The surface covered by the binder, a nanobody, is a broad, largely polar face of an acetyltransferase from Archangiaceae. Its strands present arginines, lysines and threonines. Loops rich in glycine and proline border them, and a nearby helix offers a phenylalanine and a lysine. The target chain shown may be only one domain of the protein. Every structure and every effect reported here was computed, the effects from how a structure prediction model scored the interface; nothing was measured. Residues are numbered sequentially along each chain, not by an antibody scheme.

Target sequence: MDIGQYLRRLGYEGTRAPKLETLRALHHRHLESVPFENLDVHSRRPIVLDEAAFFDKVVRRNRGGFCYELNGLFAALLRALGFQVTYLSGRVSPDGIHPSGPEFDHLVLEVSLDGSSWLVDVGFGEGFVEPPPLVPGPWDSGGQRFHLERLGEDWSLSQDVPGGTRKLLYVFSCVPRRLEEFSEMCRYHQTSPDSFFLKNTLCSLKTPTGRVTLSGNRLIVTGQGQRVERQLATAEDIERALLEHFGIPCGALGGAAAP

Starting nanobody: QVQLVETGGGLVQAGGSLRLSCATSGFTVEYYFLGWYRQAPGKERELVASITIDGSTGYADSVKGRFTISRDNAKNTISLEMNSLKPDDTAVYYCNISEFFFSSYSNWGQGTQVTVSS

Modelled complex:
């Protein structure tokens, strides 16, 4: 892995030492630099769980990905920098109430550092910016409040809704997993008509002040209490938005733009 | 401006039914995570029903089988059908809208009181 090229992709110029400061800065830069996207699902380009393929897509071709790609690649970077990283299986809560997702529905990371464990996730779409220690309790991150709680032998991650109370995001155990174990669910999310990811193209990126999201033909920009939504009319408009807002080059959707 | 207005609350005897409605403007309900929350006196606001972007629904265990969330994309409204009401269902009910993937952007109505007498 060309560490220098990856760090440039993230706009990161700080220390490479495997310490908490490095982890926090890389996590933040990843969320603001690398979009969450499912474009290969809709262009029928197979996503395989291979670190070299992740690097080529995300770093060399300036793309994003979904949880398997983003956390899989980030784990490889962190290991190359000397961090001790473990893959964990998450069961997602689509209804905000129950962890109804199967095992391996989400790939999330544990980083061991100085006798402590830290939860790391650059692949959920939107979530915490600052990795928390893996201890029960709330923490504030990016103007949002999150909660880690024990759930038997497992952990639950919840997020406060502004003015409300918690929505459950996912449940995970600290049982170490191998990347290969996520292959079946990764295939499910590329092929099954019941998967959320086959219903619509999605690309989303955190900005310093909010978030930009392309969902199908809708471009949504939020931040600082404001929300602007536009409906894009043509495939050319969609490709222009992908380049302008996400840095994603023309042809990512697999179709030629109309002249 | 995004606006959410809840209606349909009131006083009802145990075993009765109510239908709550949430009128929305300034956005398209089809493309958001939509929820009904409730807050009983002295308690935290809790999520009781949700409908996701793809139309899938979820319910808290305390209301499952009795409550039904729905949306009407043409009217830009969200509804909560509440049946077999119990005194424990007494609360202020709020509708909520969030961005996709549990975004920090969320919006609330002013709430509607539901009171279930024994």
């Amino acid at each position: 892995m060309d560490i220098g090229q990856y760090l440039r992709r993230l706009g990161y110029e700080g220390t490479r030492a495997p310490k908490l400061e490095t982890l926090r800065a890389l996590h933040h830069r990843h969320l603001e630099s690398v979009p969450f996207e499912n474009l290969d699902v809709h262009s029928r380009r197979p996503i395989v769980l291979d670190e070299a393929a992740f690097f080529d897509k995300v770093v060399r071709r300036n793309r994003g990905g979904f949880c398997y790609e983003l956390n899989g690649l980030f784990a490889a970077l962190l290991r190359a920098l000397g961090f001790q990283v473990t893959y964990l299986s998450g069961r997602v809560s689509p209804d905000g109430i129950h962890p109804s997702g199967p095992e391996f529905d989400h790939l999330v990371l544990e980083v061991s550092l100085d006798g402590s464990s830290w939860l790391v996730d650059v692949g959920f779409g939107e979530g915490f910016v600052e990795p928390p220690p893996l201890v029960p309790g709330p923490w504030d991150s990016g103007g949002q409040r999150f909660h880690l709680e024990r759930l038997g032998e497992d952990w639950s991650l919840s997020q406060d809704v502004p003015g409300g109370t918690r929505k459950l995001l996912y449940v995970f155990s600290c049982v170490p997993r191998r990347l290969e174990e996520f292959s079946e669910m990764c295939r499910y999310h590329q092929t099954s008509p019941d998967s959320f990811f086959l219903k619509n193209t999605l690309c989303s990126l955190k900005t310093p002040t909010g978030r930009v999201t392309l969902s199908g033909n809708r471009l949504i920009v939020t931040g600082q209490g404001q929300r602007v939504e536009r409906q894009l009319a043509t495939a050319e408009d969609i490709e222009r938005a992908l380049l302008e807002h996400f840095g994603i080059p023309c042809g990512a959707l697999g179709g030629a733009a109309a002249p | 401006q995004v606006q959410l207005v809840e209606t349909g609350g009131g006083l009802v005897q145990a075993g009765g039914s109510l239908r709550l409605s949430c009128a929305t403007s300034g956005f398209t309900v089809e493309y958001y995570f939509l929820g009904w929350y409730r807050q009983a006196p002295g308690k935290e606001r809790e999520l009781v029903a949700s409908i996701t972007i793809d139309g899938s629904t979820g319910y808290a265990d305390s209301v499952k089988g009795r409550f039904t969330i729905s949306r009407d994309n043409a009217k830009n409204t969200i509804s909560l059908e509440m049946n077999s009401l119990k005194p424990d269902d007494t609360a202020v009910y709020y509708c909520n809208i969030s961005e996709f993937f549990f975004s920090s952007y969320s919006n609330w109505g002013q709430g509607t009181q539901v009171t279930v007498s024994s």

In the starting design, the binder's first loop (CDR1) lay over target residues Arg218, Arg227 and Glu229. The second loop (CDR2) reached Pro94, Asp95, Phe196 and Lys199, and the third (CDR3) ran between Arg227, Phe196 and Glu126. Framework residues Arg45 and Trp108 held the strand around Pro162 and Gly163.

The first round joined two CDR3 mutations, E99D + F102D. The pair is predicted to stabilize the complex, and it became the working design. Glu99 had formed a salt bridge with the target's Arg227, and the shorter Asp99 kept it. Phe102 had made only slight contact with Glu126, whereas Asp102 packed against Arg211 and hydrogen-bonded to Thr222. An acid beside an arginine is a likely reason for the gain, though the round cannot divide the credit between the two mutations.

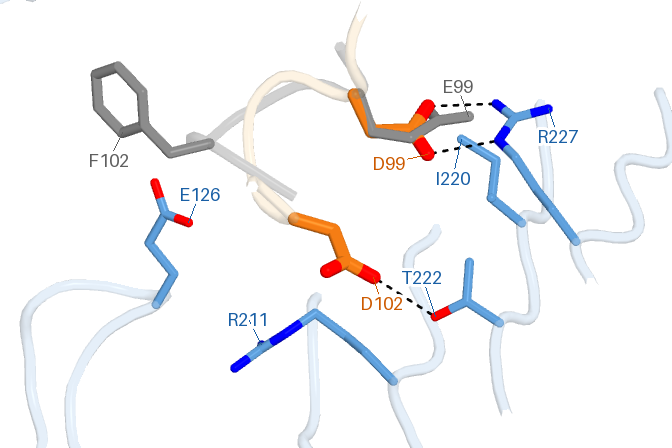
Close-up of E99D + F102D, with the old side chains in gray, the new ones in orange and target residues including Arg211, Thr222 and Arg227 in blue. Only one of the repeated predictions is pictured each time, with dashes for its possible hydrogen bonds; the description keeps to bonds found in a majority of the models.

The next round tested S106A, near the end of CDR3. By the score it made no real difference, and the working design stayed as it was. Ser106 had sat lightly against the target's Val161 and Pro162, and Ala106 packed on Pro162. Both side chains are small, and the serine hydroxyl had no recorded hydrogen bond to lose.

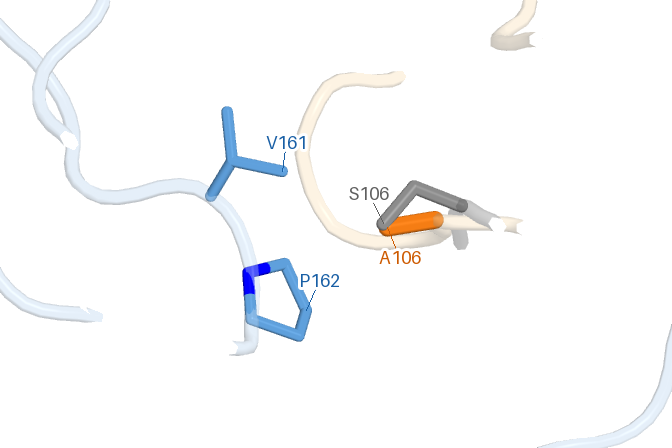
Close-up of S106A beside target residues Val161 and Pro162.

S103G, at the tip of CDR3, came out ahead in the prediction and was carried forward. Ser103 had hydrogen-bonded to the target's Glu126 and Lys167, and Gly103 gave those bonds up for light contacts. In exchange, the backbone of neighboring Ser104 hydrogen-bonded to Gln144, and Phe101 packed on Thr213. Glycine's small size and flexibility may have let the loop settle closer, which would outweigh the lost bonds.

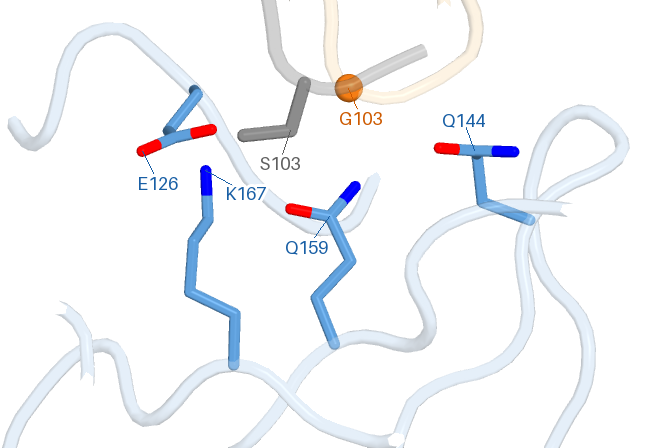
Close-up of S103G near target residues Glu126, Gln144, Gln159 and Lys167.

F33R + G58N changed CDR1 and CDR2 together. The pair is expected to hurt badly, and it was dropped. Phe33 had packed on the target's Asp95 and Lys167, while Gly58 sat close to Asp95 and Ile97. The model could not place the variant reliably, so no new contacts can be read. Putting a positive charge near Lys167 is one plausible problem, but the share of each mutation is unknown.

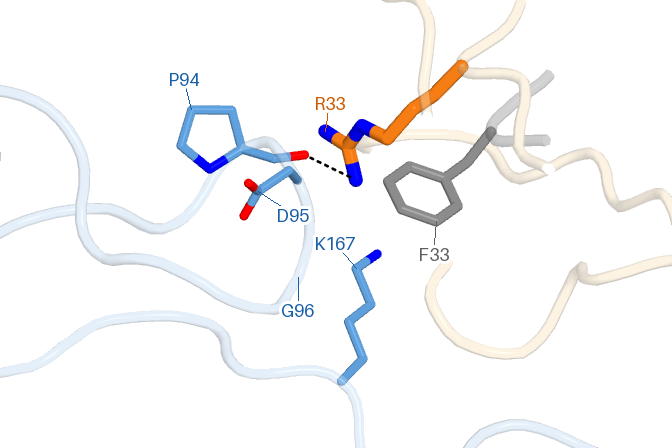
Close-up of F33R near target residues Pro94, Asp95, Gly96 and Lys167.

Y32F, in CDR1, left the predicted score essentially unchanged, and the working design was kept. Tyr32 had both packed on the target's Arg227 and hydrogen-bonded to it; Phe32 kept only the packing. Nearby, Phe101 gained a contact with Ser215 but lost those with Phe36, Gly125 and Ser204. The aromatic ring probably matters more here than the hydroxyl.

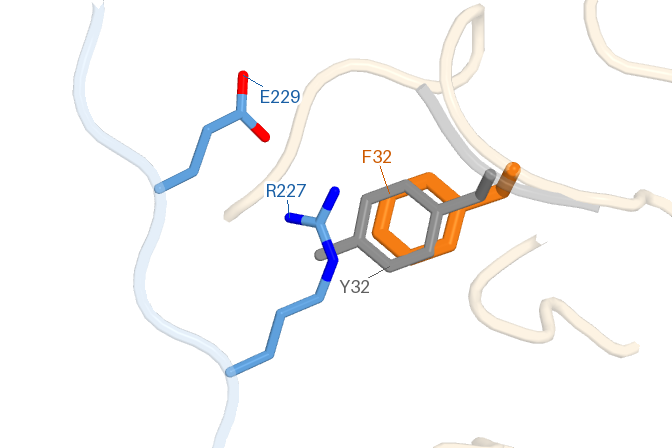
Close-up of Y32F near target residues Arg227 and Glu229.

Another round paired two CDR2 mutations, D54Y + G58W. It was far inferior by the score and was not kept. Asp54 had lain against the target's Phe196 and Lys199, and Gly58 had sat near Asp95 and Ile97. Again the model gave no dependable placement. Tyrosine removes a negative charge near Lys199, and tryptophan is very bulky where glycine had fitted; either could be at fault.

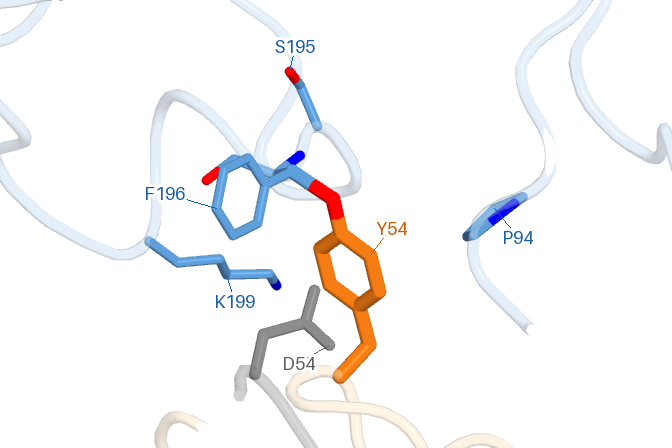
Close-up of D54Y near target residues Pro94, Phe196 and Lys199.

In CDR3, D102Q + Y105W is predicted to destabilize the complex strongly, so the working design stood. Gln102 still packed on the target's Arg211 but lost Asp102's contacts with Thr222. Trp105 stayed on Arg227 but no longer touched Gly225 or Gln226. The Ser104 backbone bond to Gln144 also disappeared. Losing the acid beside Arg211 may have contributed, but the two mutations cannot be separated.

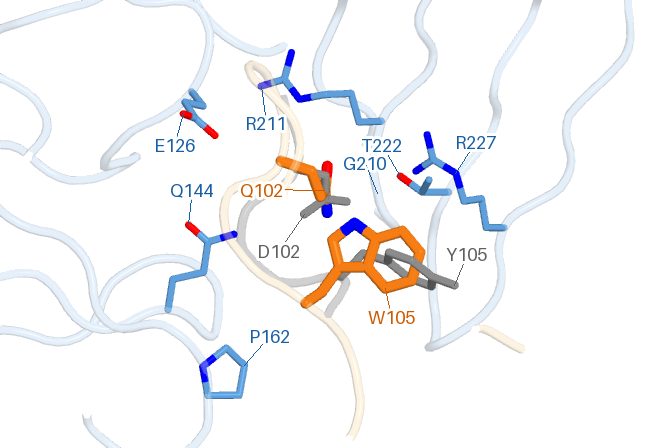
Close-up of D102Q + Y105W near target residues including Arg211, Thr222 and Arg227.

The following round changed Tyr105 alone, as Y105D. It fell far behind in the prediction and was set aside. Tyr105 had packed across the target's Gly225, Gln226 and Arg227; Asp105 left all three and only grazed Pro162. The new acid formed no salt bridge with Arg227, so the loss of a broad aromatic surface went uncompensated, which probably explains the drop.

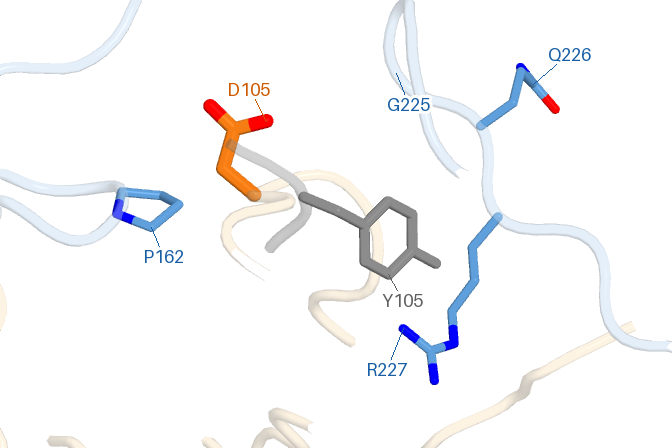
Close-up of Y105D near target residues Pro162, Gly225, Gln226 and Arg227.

Y32R returned to CDR1. It is expected to hurt, and the working design was retained. Arg32 formed a salt bridge with the target's Glu229, but it also brought a positive charge close to Arg227, where Tyr32 had packed and hydrogen-bonded. Repulsion between the two arginines likely cost more than the new salt bridge returned.

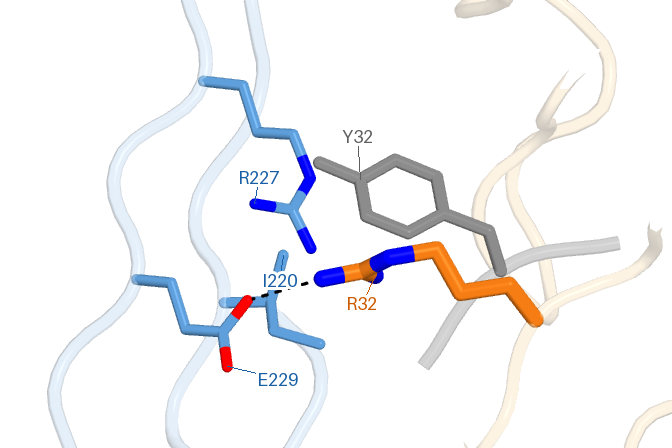
Close-up of Y32R near target residues Ile220, Arg227 and Glu229.

N96S + F100W, both in CDR3, proved far inferior by the score and went no further. Ser96 lost the faint contact Asn96 had made with the target's Val161. Trp100 kept Phe100's packing on Phe196 and added Leu202. Even so, Phe101 came away from Thr213 and Tyr105 from Gly225. The larger ring may have pushed the loop out of place, although N96S could also have played a part.

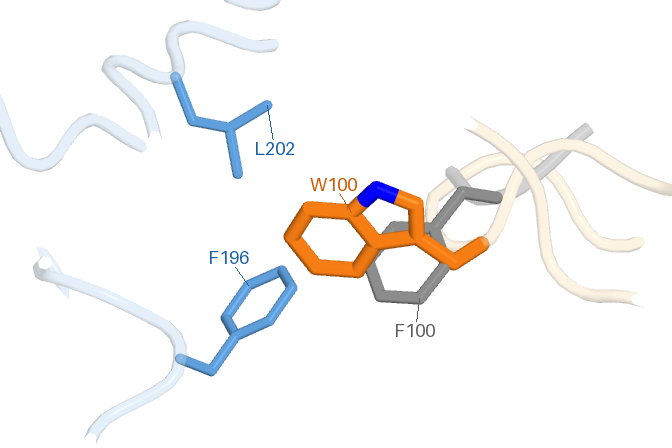
Close-up of F100W near target residues Phe196 and Leu202.

S50I + D102K put one mutation in CDR2 and one in CDR3. The complex is predicted to be severely destabilized, and the pair was rejected. Ser50 had hydrogen-bonded to the backbone of the target's Asp95, and Asp102 had contacted Arg211 and Thr222. No trustworthy placement came back. Isoleucine cannot make the serine's side-chain hydrogen bond, and lysine sets a positive charge near Arg211; which did more harm is unresolved.

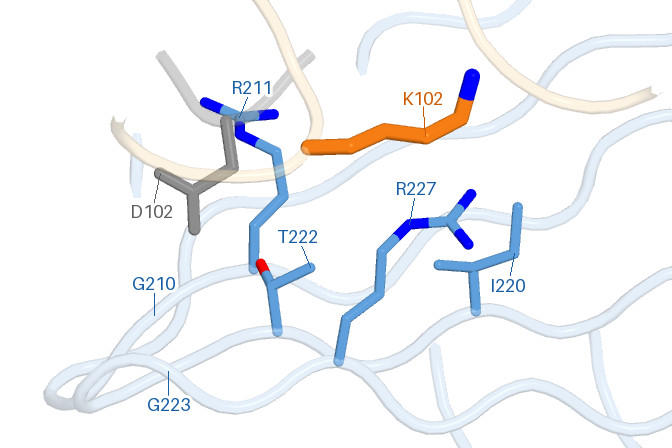
Close-up of D102K, laid onto the earlier design's pose, near target residues including Arg211 and Thr222.

Y31D + D102N came out far behind in the prediction, leaving the working design in place. Asp31 gained a salt bridge with the target's Arg218, where Tyr31 had packed. Asn102 kept the contacts with Arg211 and Thr222 and added a hydrogen bond to Thr213. Yet Asp99 lost its salt bridge with Arg227. That loss, together with the missing charge at position 102, may account for the drop, but the local contacts alone do not explain its size.

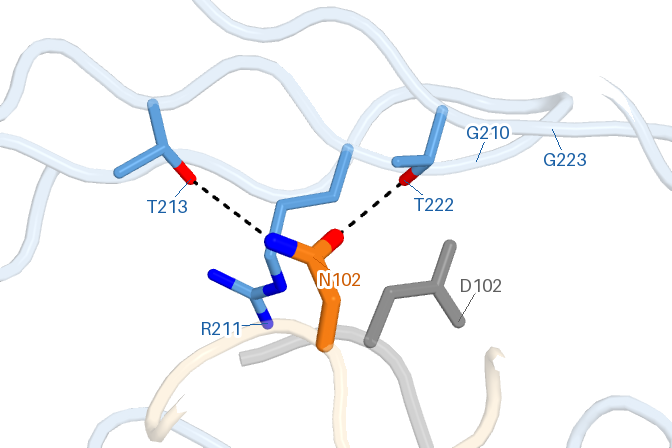
Close-up of D102N near target residues including Arg211, Thr213 and Thr222.

S106Y placed a large ring where the serine had been. It was inferior by the score, and the working design was kept. Tyr106 packed on both Val161 and Pro162 of the target, more than Ser106 had managed. Elsewhere, Asp102 left Arg211, the Ser104 backbone lost Gln144, and Trp108 lost Gly163. The added bulk probably disturbed its surroundings.

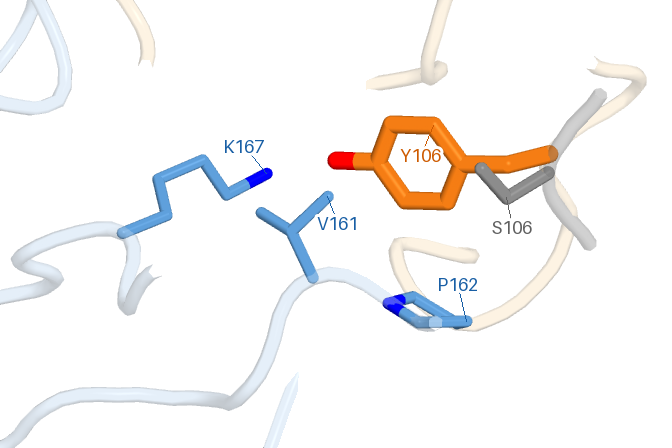
Close-up of S106Y near target residues Val161, Pro162 and Lys167.

Y32H + N96I joined CDR1 and CDR3 mutations. The pair is expected to hurt badly and was discarded. His32 still packed on the target's Arg227 and hydrogen-bonded to it, and Ile96 touched Val161 as lightly as Asn96 had. Asp102 lost its packing on Thr222, and Ser106 its packing on Pro162. The contacts do not show why the penalty was so large.

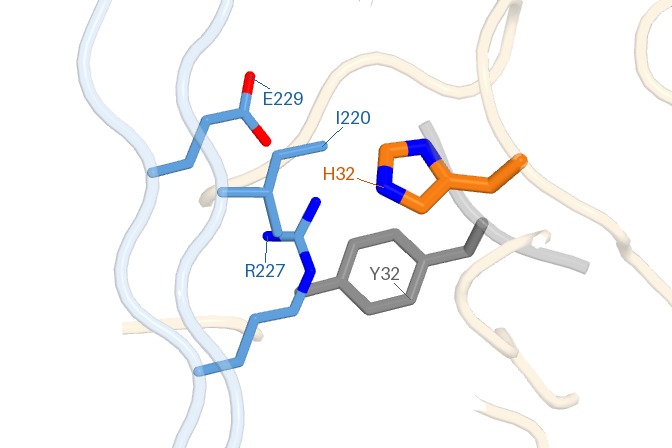
Close-up of Y32H near target residues Ile220, Arg227 and Glu229.

Y31Q + S98T again combined CDR1 and CDR3. It is predicted to stabilize the complex, and it replaced the working design. Tyr31 had packed on the target's Arg218; Gln31 kept that contact, added Ile220 and hydrogen-bonded to Ser215. Nearby, Glu30 formed a salt bridge with Arg218. Thr98 touched Val161 as slightly as Ser98 had. The new contacts cluster around position 31, which suggests that glutamine's polar side chain suits this spot, but S98T was never tested alone.

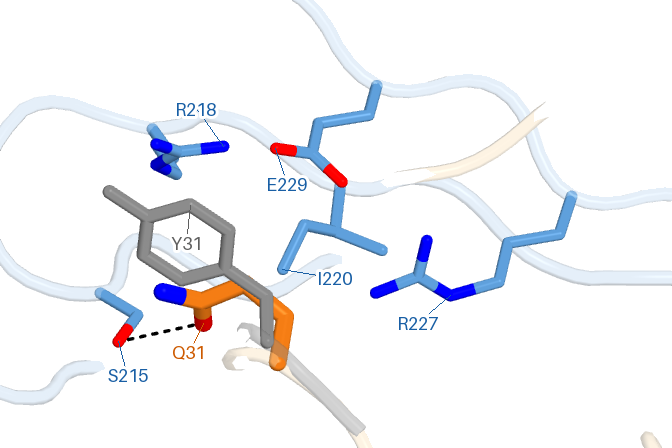
Close-up of Y31Q near target residues including Ser215, Arg218 and Ile220.

That design was the best overall. It carries Y31Q, S98T, E99D, F102D and S103G, and is predicted to be far superior to the starting nanobody, with a confidently modelled interface.

Final nanobody: QVQLVETGGGLVQAGGSLRLSCATSGFTVEQYFLGWYRQAPGKERELVASITIDGSTGYADSVKGRFTISRDNAKNTISLEMNSLKPDDTAVYYCNITDFFDGSYSNWGQGTQVTVSS

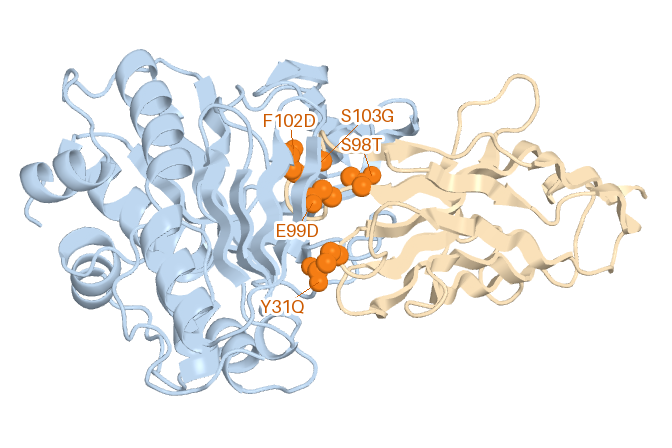
The whole final complex, with the target in pale blue, the binder in pale orange and the side chains that differ from the start as orange spheres.

The predictions favor a binder that answers this target's arginines with acids and aromatic rings. Asp99 and Asp102 sit at Arg227 and Arg211, and every replacement of Asp102 scored far worse, though always alongside another mutation. Position 105 needs a tyrosine's broad surface: aspartate failed there alone, and tryptophan failed in a pair. Position 32 accepts tyrosine or phenylalanine, while arginine is best avoided. At position 31 glutamine looks favorable and aspartate doubtful, both judged only in pairs.

Small residues suit the tight places. Glycine is favored at 103, and serine or alanine at 106, where tyrosine was too much. Phe33, Ser50, Asp54, Gly58, Asn96 and Phe100 are best left alone for now, since every pair that altered one of them scored far worse, though none was tested singly. The broader caution is that a new contact, even a salt bridge, is expected to help only if the neighboring contacts survive it.